Mutating a nanobody against Alpha-Rep4

The starting design is a 115-residue nanobody that lies across the helices of its target, Alpha-Rep4, touching them with all three CDR loops and part of its framework. All structures and outcomes here come from prediction and scoring of the complex, not from experiment.

Target sequence: MLGSVQYAGGENEVDRIERVDNRNSEDITDINNSEKVHSLIQVLMGNDDGRTRADAAMSLGEIGDASAIEPLIKALNDKDDRVRVGAAVALGRICDAKTVNPLIEALNDSVSMVRQLAAFSLSRIGDPRAVNPLIEALDDE

Starting nanobody: QVQLQESGGGLVQAGGSLRLSCAVSGIINDNYDMYWYRQAPGKQRELVAIILEGNIPFYADSAKGRFTISRDNTKNTVYLQMDNLKPEDTAVYYCNALYNGVHYWGQGTQVTVSS

Predicted structure:
């Protein structure tokens, strides 16, 4: 019926993945984390809408599993700016040297929030490669 | 266990202000990331503002200069101060916390800006 007219509202695939994990969290945490990471990577790389893919990116960053690094780097080039925001945050949380050059490229994103979060994530990582790019980004408005 | 409760929505005239609150329970003395989203009728849910560790805020272009996100750690509450409201700000506003690898959502609070 039309009683739930909140567009794109309700549970998405990330919500389902997270709800299942919560029900079983007291049993086997390592196995549940690996399955959760794989499911979230499939969501991020799949055909779900942008909010759902962005939610997956953010969750992967919070978990911090290294298997998410390459999917998240690819997500920095996603068509949807919400996904690019989520990827920039997530890569800064993981703090891996492999993420530095992709984040430097994100300093030139068309969306201001992506640029700001790329800069914040680079400062969190602290890799010397970002010093001059960050100085130039600060001169940009 | 973890619960988010939005409040502060309502009907306001264009040019007015509202302060939304997101009260968080079930998280003790952790810095967690908080996100404010909104969803207007017929549109996808969009990100409005973020507050990250160290209380560092980030804003969508639609919110810059008009909205301010802040956190009161003594009340475990995150706020979205919305000033100079416009009819296009009409939406359901949702807070979201990302904690221990899980997204927690509030139920949403309606903001309606009349012209």
């Amino acid at each position: 019926m039309l009683g739930s007219v909140q567009y794109a509202g309700g549970e998405n695939e990330v919500d389902r993945i997270e709800r299942v994990d919560n029900r079983n969290s007291e049993d086997i945490t390592d196995i549940n984390n690996s399955e959760k990471v794989h499911s979230l990577i499939q969501v991020l790389m799949g055909n779900d809408d942008g909010r759902t893919r962005a939610d997956a990116a953010m969750s992967l960053g919070e978990i911090g599993d290294a298997s998410a690094i390459e999917p998240l780097i690819k997500a920095l080039n996603d068509k949807d700016d919400r996904v690019r925001v989520g990827a920039a945050v997530a890569l800064g949380r993981i703090c891996d040297a492999k993420t530095v050059n992709p984040l430097i490229e994100a300093l030139n994103d068309s969306v201001s929030m992506v640029r700001q979060l790329a800069a914040f994530s680079l400062s969190r990582i602290g890799d010397p490669r970002a010093v001059n790019p960050l100085i130039e980004a600060l001169d940009d408005e | 266990q973890v619960q988010l409760q939005e409040s502060g929505g309502g009907l306001v005239q264009a040019g007015g202000s509202l302060r939304l609150s997101c009260a968080v329970s079930g998280i003790i003395n952790d810095n967690y990331d908080m996100y404010w989203y909104r969803q207007a009728p017929g549109k996808q849910r969009e990100l409005v503002a973020i507050i990250l560790e160290g209380n560092i805020p980030f804003y969508a272009d639609s919110a810059k200069g008009r909205f301010t996100i802040s956190r009161d750690n003594t009340k475990n509450t995150v706020y979205l101060q919305m000033d100079n409201l416009k009819p296009e700000d009409t939406a359901v506003y949702y807070c979201n916390a990302l904690y221990n690898g899980v997204h927690y959502w509030g139920q949403g609070t309606q903001v309606t800006v009349s012209s």

Residues are numbered sequentially along each chain, not by an antibody scheme. The nanobody's CDR2 covers target M113, L117 and F120, while CDR3 lies along target E18, D55, M58, S59 and E62. CDR1 reaches target M58 and R93, and the framework meets target R51, R82 and S112. Each design is compared with the best so far, called the reference, and mutations are always in the nanobody.

The first design carries F58L, in CDR2, where the phenylalanine rests against target Q116, L117 and F120. It ranks worse and is set aside. Leucine keeps Q116 and L117 and picks up M113, but misses F120, suggesting that the aromatic ring covers this patch better.

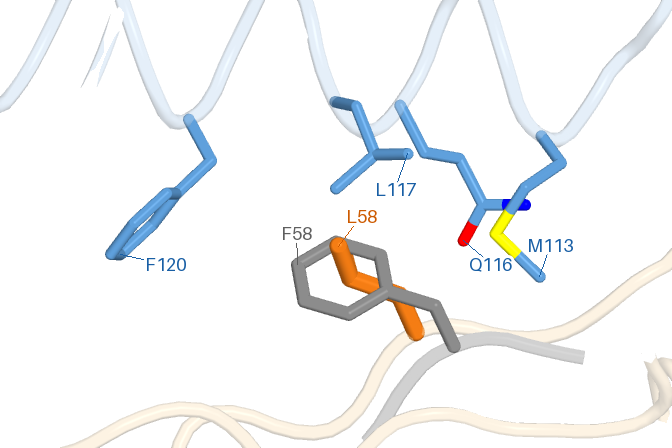
F58L with target M113, Q116, L117 and F120; in close-ups the old side chain is gray, the new one orange and the target blue. These views use one predicted model apiece and draw its polar contacts as dashes; the text counts only contacts that most of the models share.

G54E adds an acidic side chain at a CDR2 position with no lasting target contact. The calculation favors it, and it becomes the reference. The glutamate forms salt bridges with target R93 and R124, which probably explains the gain, even though the nanobody's E53 now sits near a like charge, target E62.

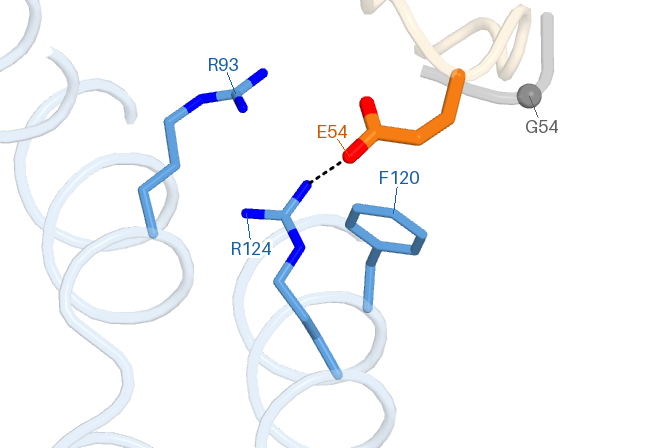
G54E with target R93, F120 and R124.

F58M puts a flexible side chain in place of the ring that meets target Q116, L117 and F120. This is computed to be unfavorable, so phenylalanine stays. Methionine reaches the same residues, so the contacts alone do not explain the loss; a rigid, flat ring may simply fit more snugly.

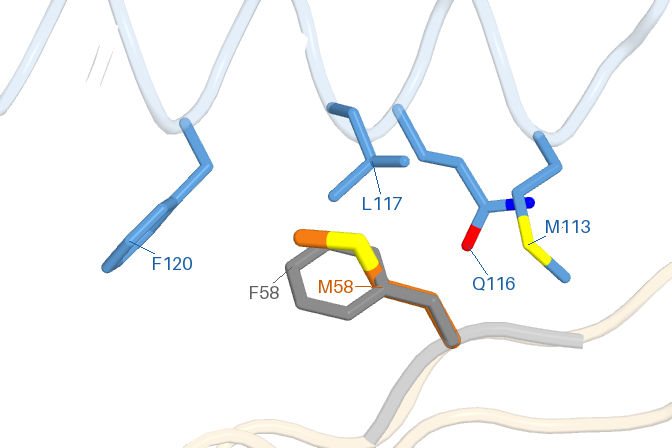
F58M with target M113, Q116, L117 and F120.

I56V trims a methyl group from a CDR2 residue leaning on target F120. The design ranks about the same, and the reference is unchanged. Valine still touches F120, so the extra carbon seems to contribute little.

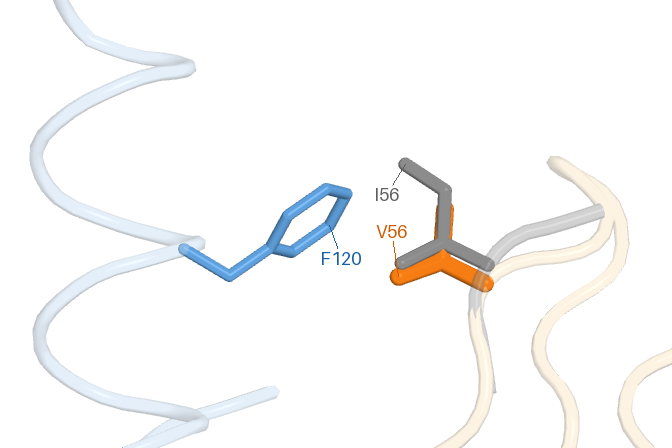
I56V with target F120.

The next design combines L52S, F58Y, Y99A and N100S. In CDR2, L52 touches target F120 and F58 spans Q116, L117 and F120; in CDR3, Y99 grazes target E62 and N100 makes a backbone hydrogen bond to it. The combination ranks far worse and is discarded. The prediction cannot place this nanobody reliably, so there are no new contacts to interpret. Disturbing both loops at once may be too much, but no single mutation can be blamed.

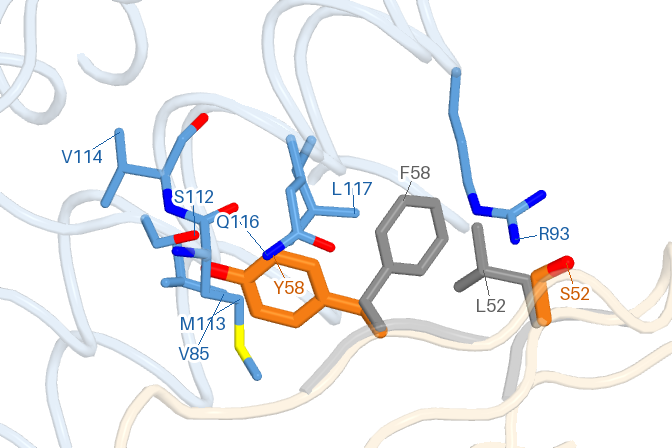
F58Y and L52S, laid onto the reference pose, with target residues including R93, M113, Q116 and L117.

H103R changes a well-connected CDR3 residue. The histidine nestles against target E18, D55 and M58, and hydrogen-bonds to S59, to the backbone of D55 and, through its own backbone, to E18. The calculation strongly disfavors the mutation, which is dropped. Arginine gains a salt bridge with D55 and keeps the backbone bond to E18, but loses M58, S59 and the D55 backbone. The charge pair apparently cannot replace the fit of the compact ring.

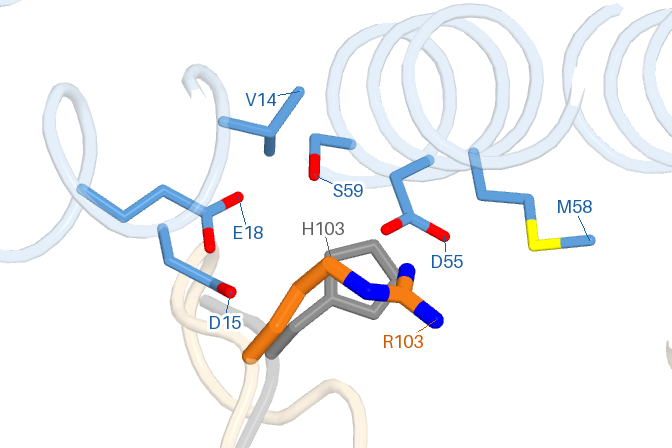
H103R with target residues including E18, D55, M58 and S59.

H103D puts a negative charge in place of the same histidine, amid target E18, D55, M58 and S59. It ranks far worse, and histidine stays. The aspartate lies against the like-charged D55, the histidine's hydrogen bonds disappear and the nanobody shifts position. Repulsion probably adds to the cost of losing the ring.

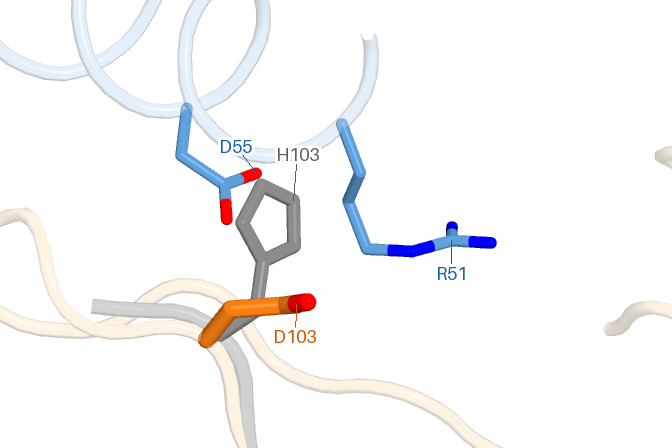
H103D, with the reference laid onto the new pose, beside target R51 and D55.

D33K, Y35F, L52H and Y99F come together. In CDR1, D33 forms a salt bridge with target R93 and Y35 touches M58, while L52 meets target F120 and Y99 brushes E62. The set is computed to be unfavorable and is not kept. F35 and H52 hold their partners, and F99 has no persistent contact. K33 pairs with target E62 and touches V89, but places a positive charge beside R93, which also loses its bridge to the nanobody's E54. That disruption is a plausible cause, though it is not tested alone.

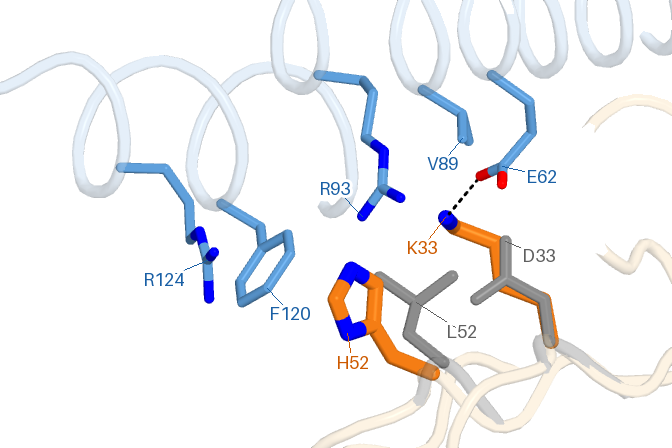
D33K and L52H with target E62, V89, R93, F120 and R124.

Another design joins D33G, I56L, F58L and L98V. D33 pairs with target R93, I56 and F58 share target F120, and L98 in CDR3 sits against target M58 and E62. It ranks worse, leaving the reference in place. L56 and V98 keep their contacts, but L58 again misses F120, and R93 loses its salt bridges to nanobody positions 33 and 54. F58L was unfavorable by itself and may account for part of the loss.

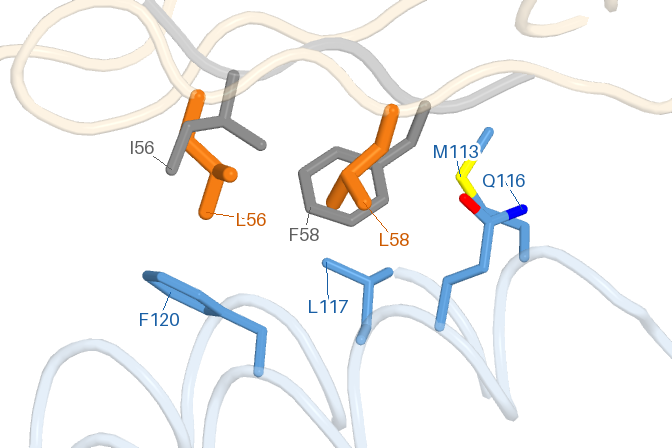
F58L and I56L with target M113, Q116, L117 and F120.

Y104L replaces a CDR3 tyrosine that has no regular contact with the target. The calculation is essentially indifferent, and the mutation is not carried forward. Leucine finds no steady partner either, consistent with a position that adds little to the interface.

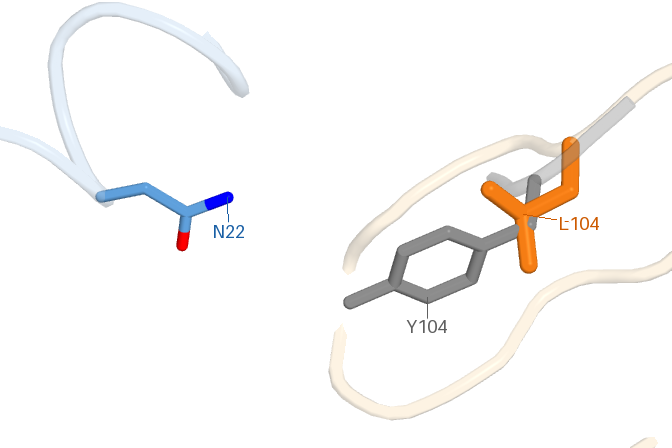
Y104L with target N22.

F58Y, now alone, adds a hydroxyl to the ring lying on target Q116, L117 and F120. The calculation disfavors it, so phenylalanine remains. Tyrosine keeps those contacts and adds M113, which leaves the loss without an obvious cause. The hydroxyl may be poorly accommodated on this largely nonpolar surface.

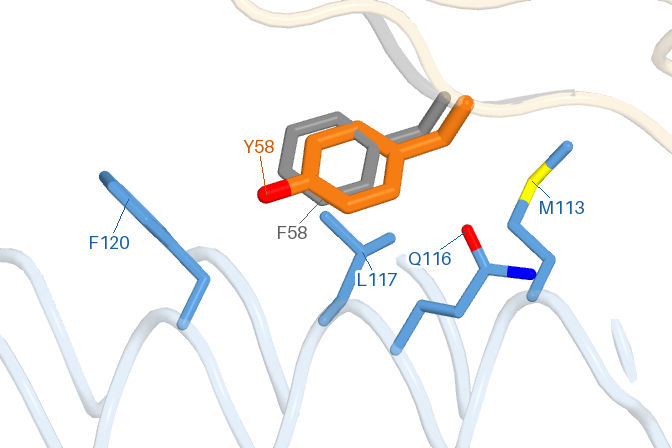
F58Y with target M113, Q116, L117 and F120.

H103K places a lysine where the histidine engages target E18, D55, M58 and S59. The result is computed to be strongly unfavorable and is set aside. Lysine forms a salt bridge with D55 but gives up the other partners. With either charge disfavored here, histidine's shape and hydrogen bonding appear to be what matters.

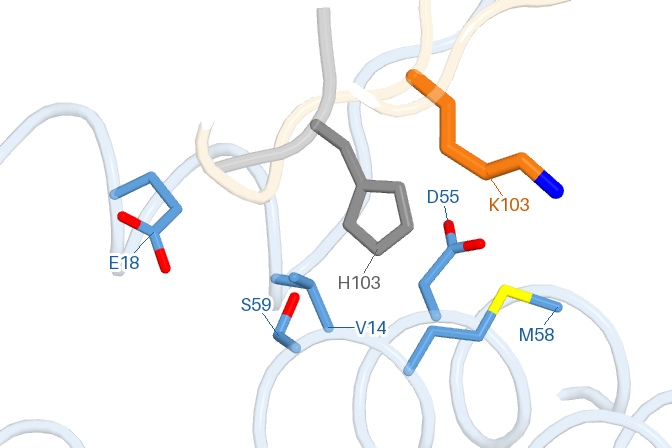
H103K with target V14, E18, D55, M58 and S59.

L98F enlarges the CDR3 side chain that rests on target M58 and E62. This design ranks far worse, and leucine is retained. The ring adds contact with target S59, but the nanobody moves: its Y35 leaves target M58, and its R45 loses a backbone hydrogen bond to target R82. The ring is probably too bulky for the space.

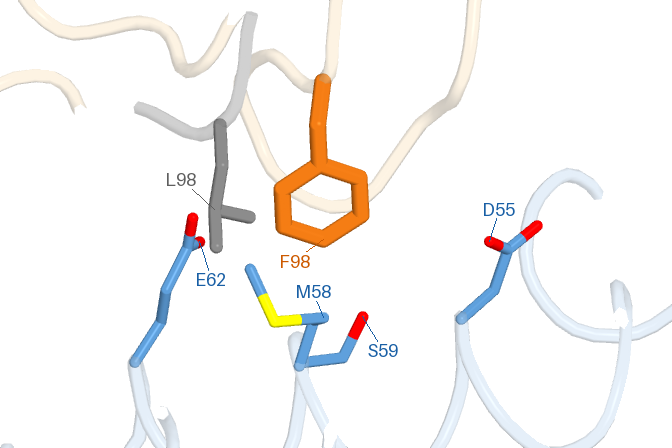
L98F with target D55, M58, S59 and E62.

E53R reverses the charge of the CDR2 glutamate that sits near target E62. It is computed to be favorable and joins G54E in the reference. Arginine turns a likely repulsion into a salt bridge with E62, which seems to outweigh its own closeness to the positive target R93. A backbone hydrogen bond from the nanobody's G101 to E62 is lost, as in several disfavored designs, so that bond appears dispensable.

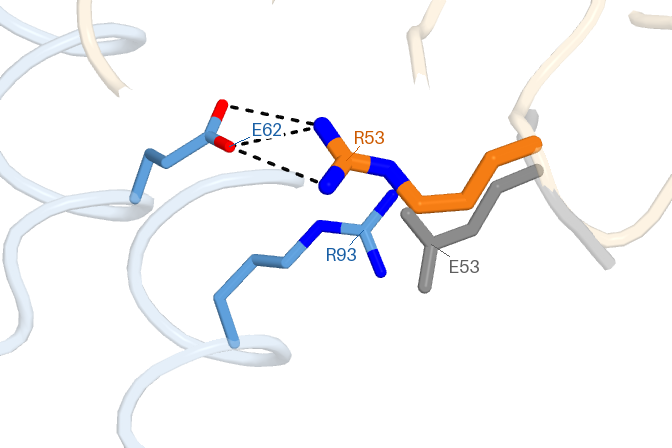
E53R with target E62 and R93.

D30N, N55G, G101A and V102L arrive as a group. D30 in CDR1 and N55 in CDR2 have no lasting target partners; in CDR3, G101 now makes a backbone hydrogen bond to target K36, and V102 touches target E18. The design ranks better, and all four mutations enter the reference. A101 bonds through its backbone to target S59 and tucks against E62 and I63. L102 stays on E18, while N30 and G55 remain without steady contacts. Closer CDR3 packing is a reasonable explanation, but the credit belongs to the group.

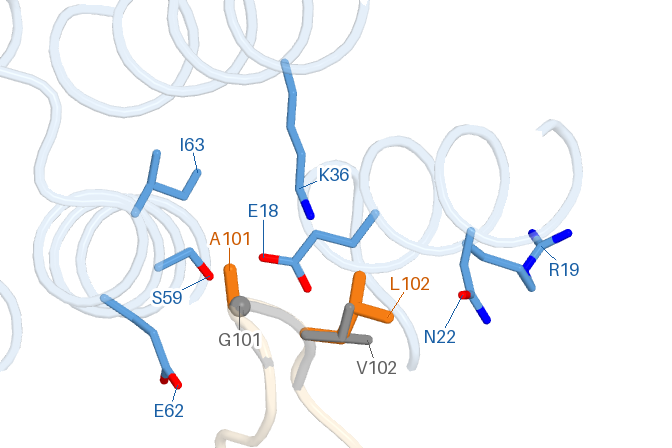
G101A and V102L with target residues including E18, K36, S59, E62 and I63.

L52T puts a smaller, more polar residue where leucine meets target F120. It is disfavored and left behind. Threonine still touches F120, so no partner is lost, but it presumably offers the ring less nonpolar surface.

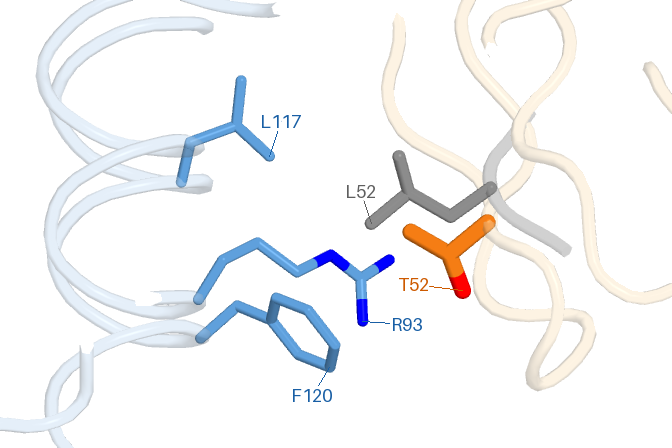
L52T with target R93, L117 and F120.

I50W introduces a large ring at the CDR2 position that contacts target M113. The design ranks far worse and is not adopted. Tryptophan meets target V85 and L117 instead, while framework Q44 and R45 lose their hydrogen bonds to target R82 and framework L47 leaves V85. Its bulk likely pries the neighboring framework away.

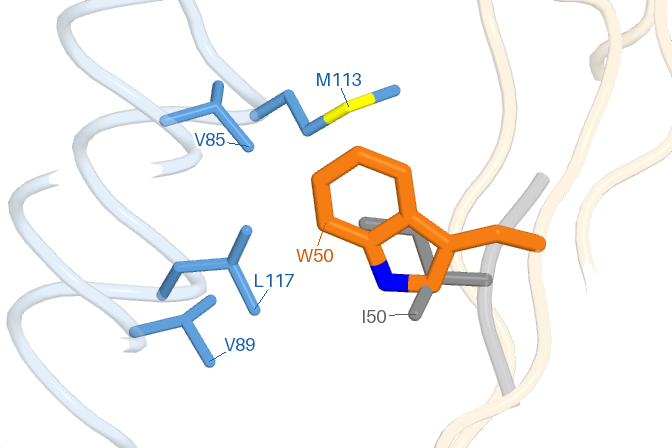
I50W with target V85, V89, M113 and L117.

The best design overall carries D30N, E53R, G54E, N55G, G101A and V102L. It ranks far better than the start, and its interface is predicted with confidence.

Final nanobody: QVQLQESGGGLVQAGGSLRLSCAVSGIINNNYDMYWYRQAPGKQRELVAIILREGIPFYADSAKGRFTISRDNTKNTVYLQMDNLKPEDTAVYYCNALYNALHYWGQGTQVTVSS

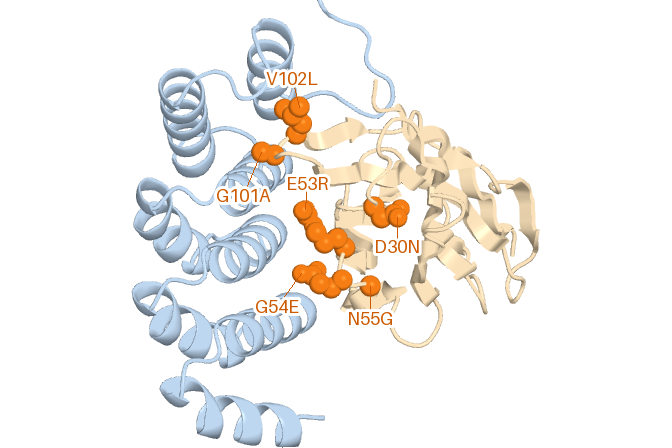
The final complex, with the target pale blue, the nanobody pale orange and side chains that differ from the start as orange spheres.

Against Alpha-Rep4, the predictions favor close nonpolar coverage of target M113, L117 and F120, supplied by the nanobody's I50, L52 and F58, with isoleucine or valine at 56. In CDR3 they favor H103 among target E18, D55, M58 and S59, and a modestly sized L98 against target M58 and E62. The nanobody's A101 and L102 belong to a favored group, though neither is assessed alone.

The predictions also favor locally matched charges: arginine at nanobody position 53 for target E62, glutamate at 54 for target R93 and R124, and probably aspartate at 33 for R93. They argue against large rings at nanobody positions 50 and 98, threonine at 52, and leucine, methionine or tyrosine at 58. Charged replacements for H103 are also best avoided, even those that gain a salt bridge.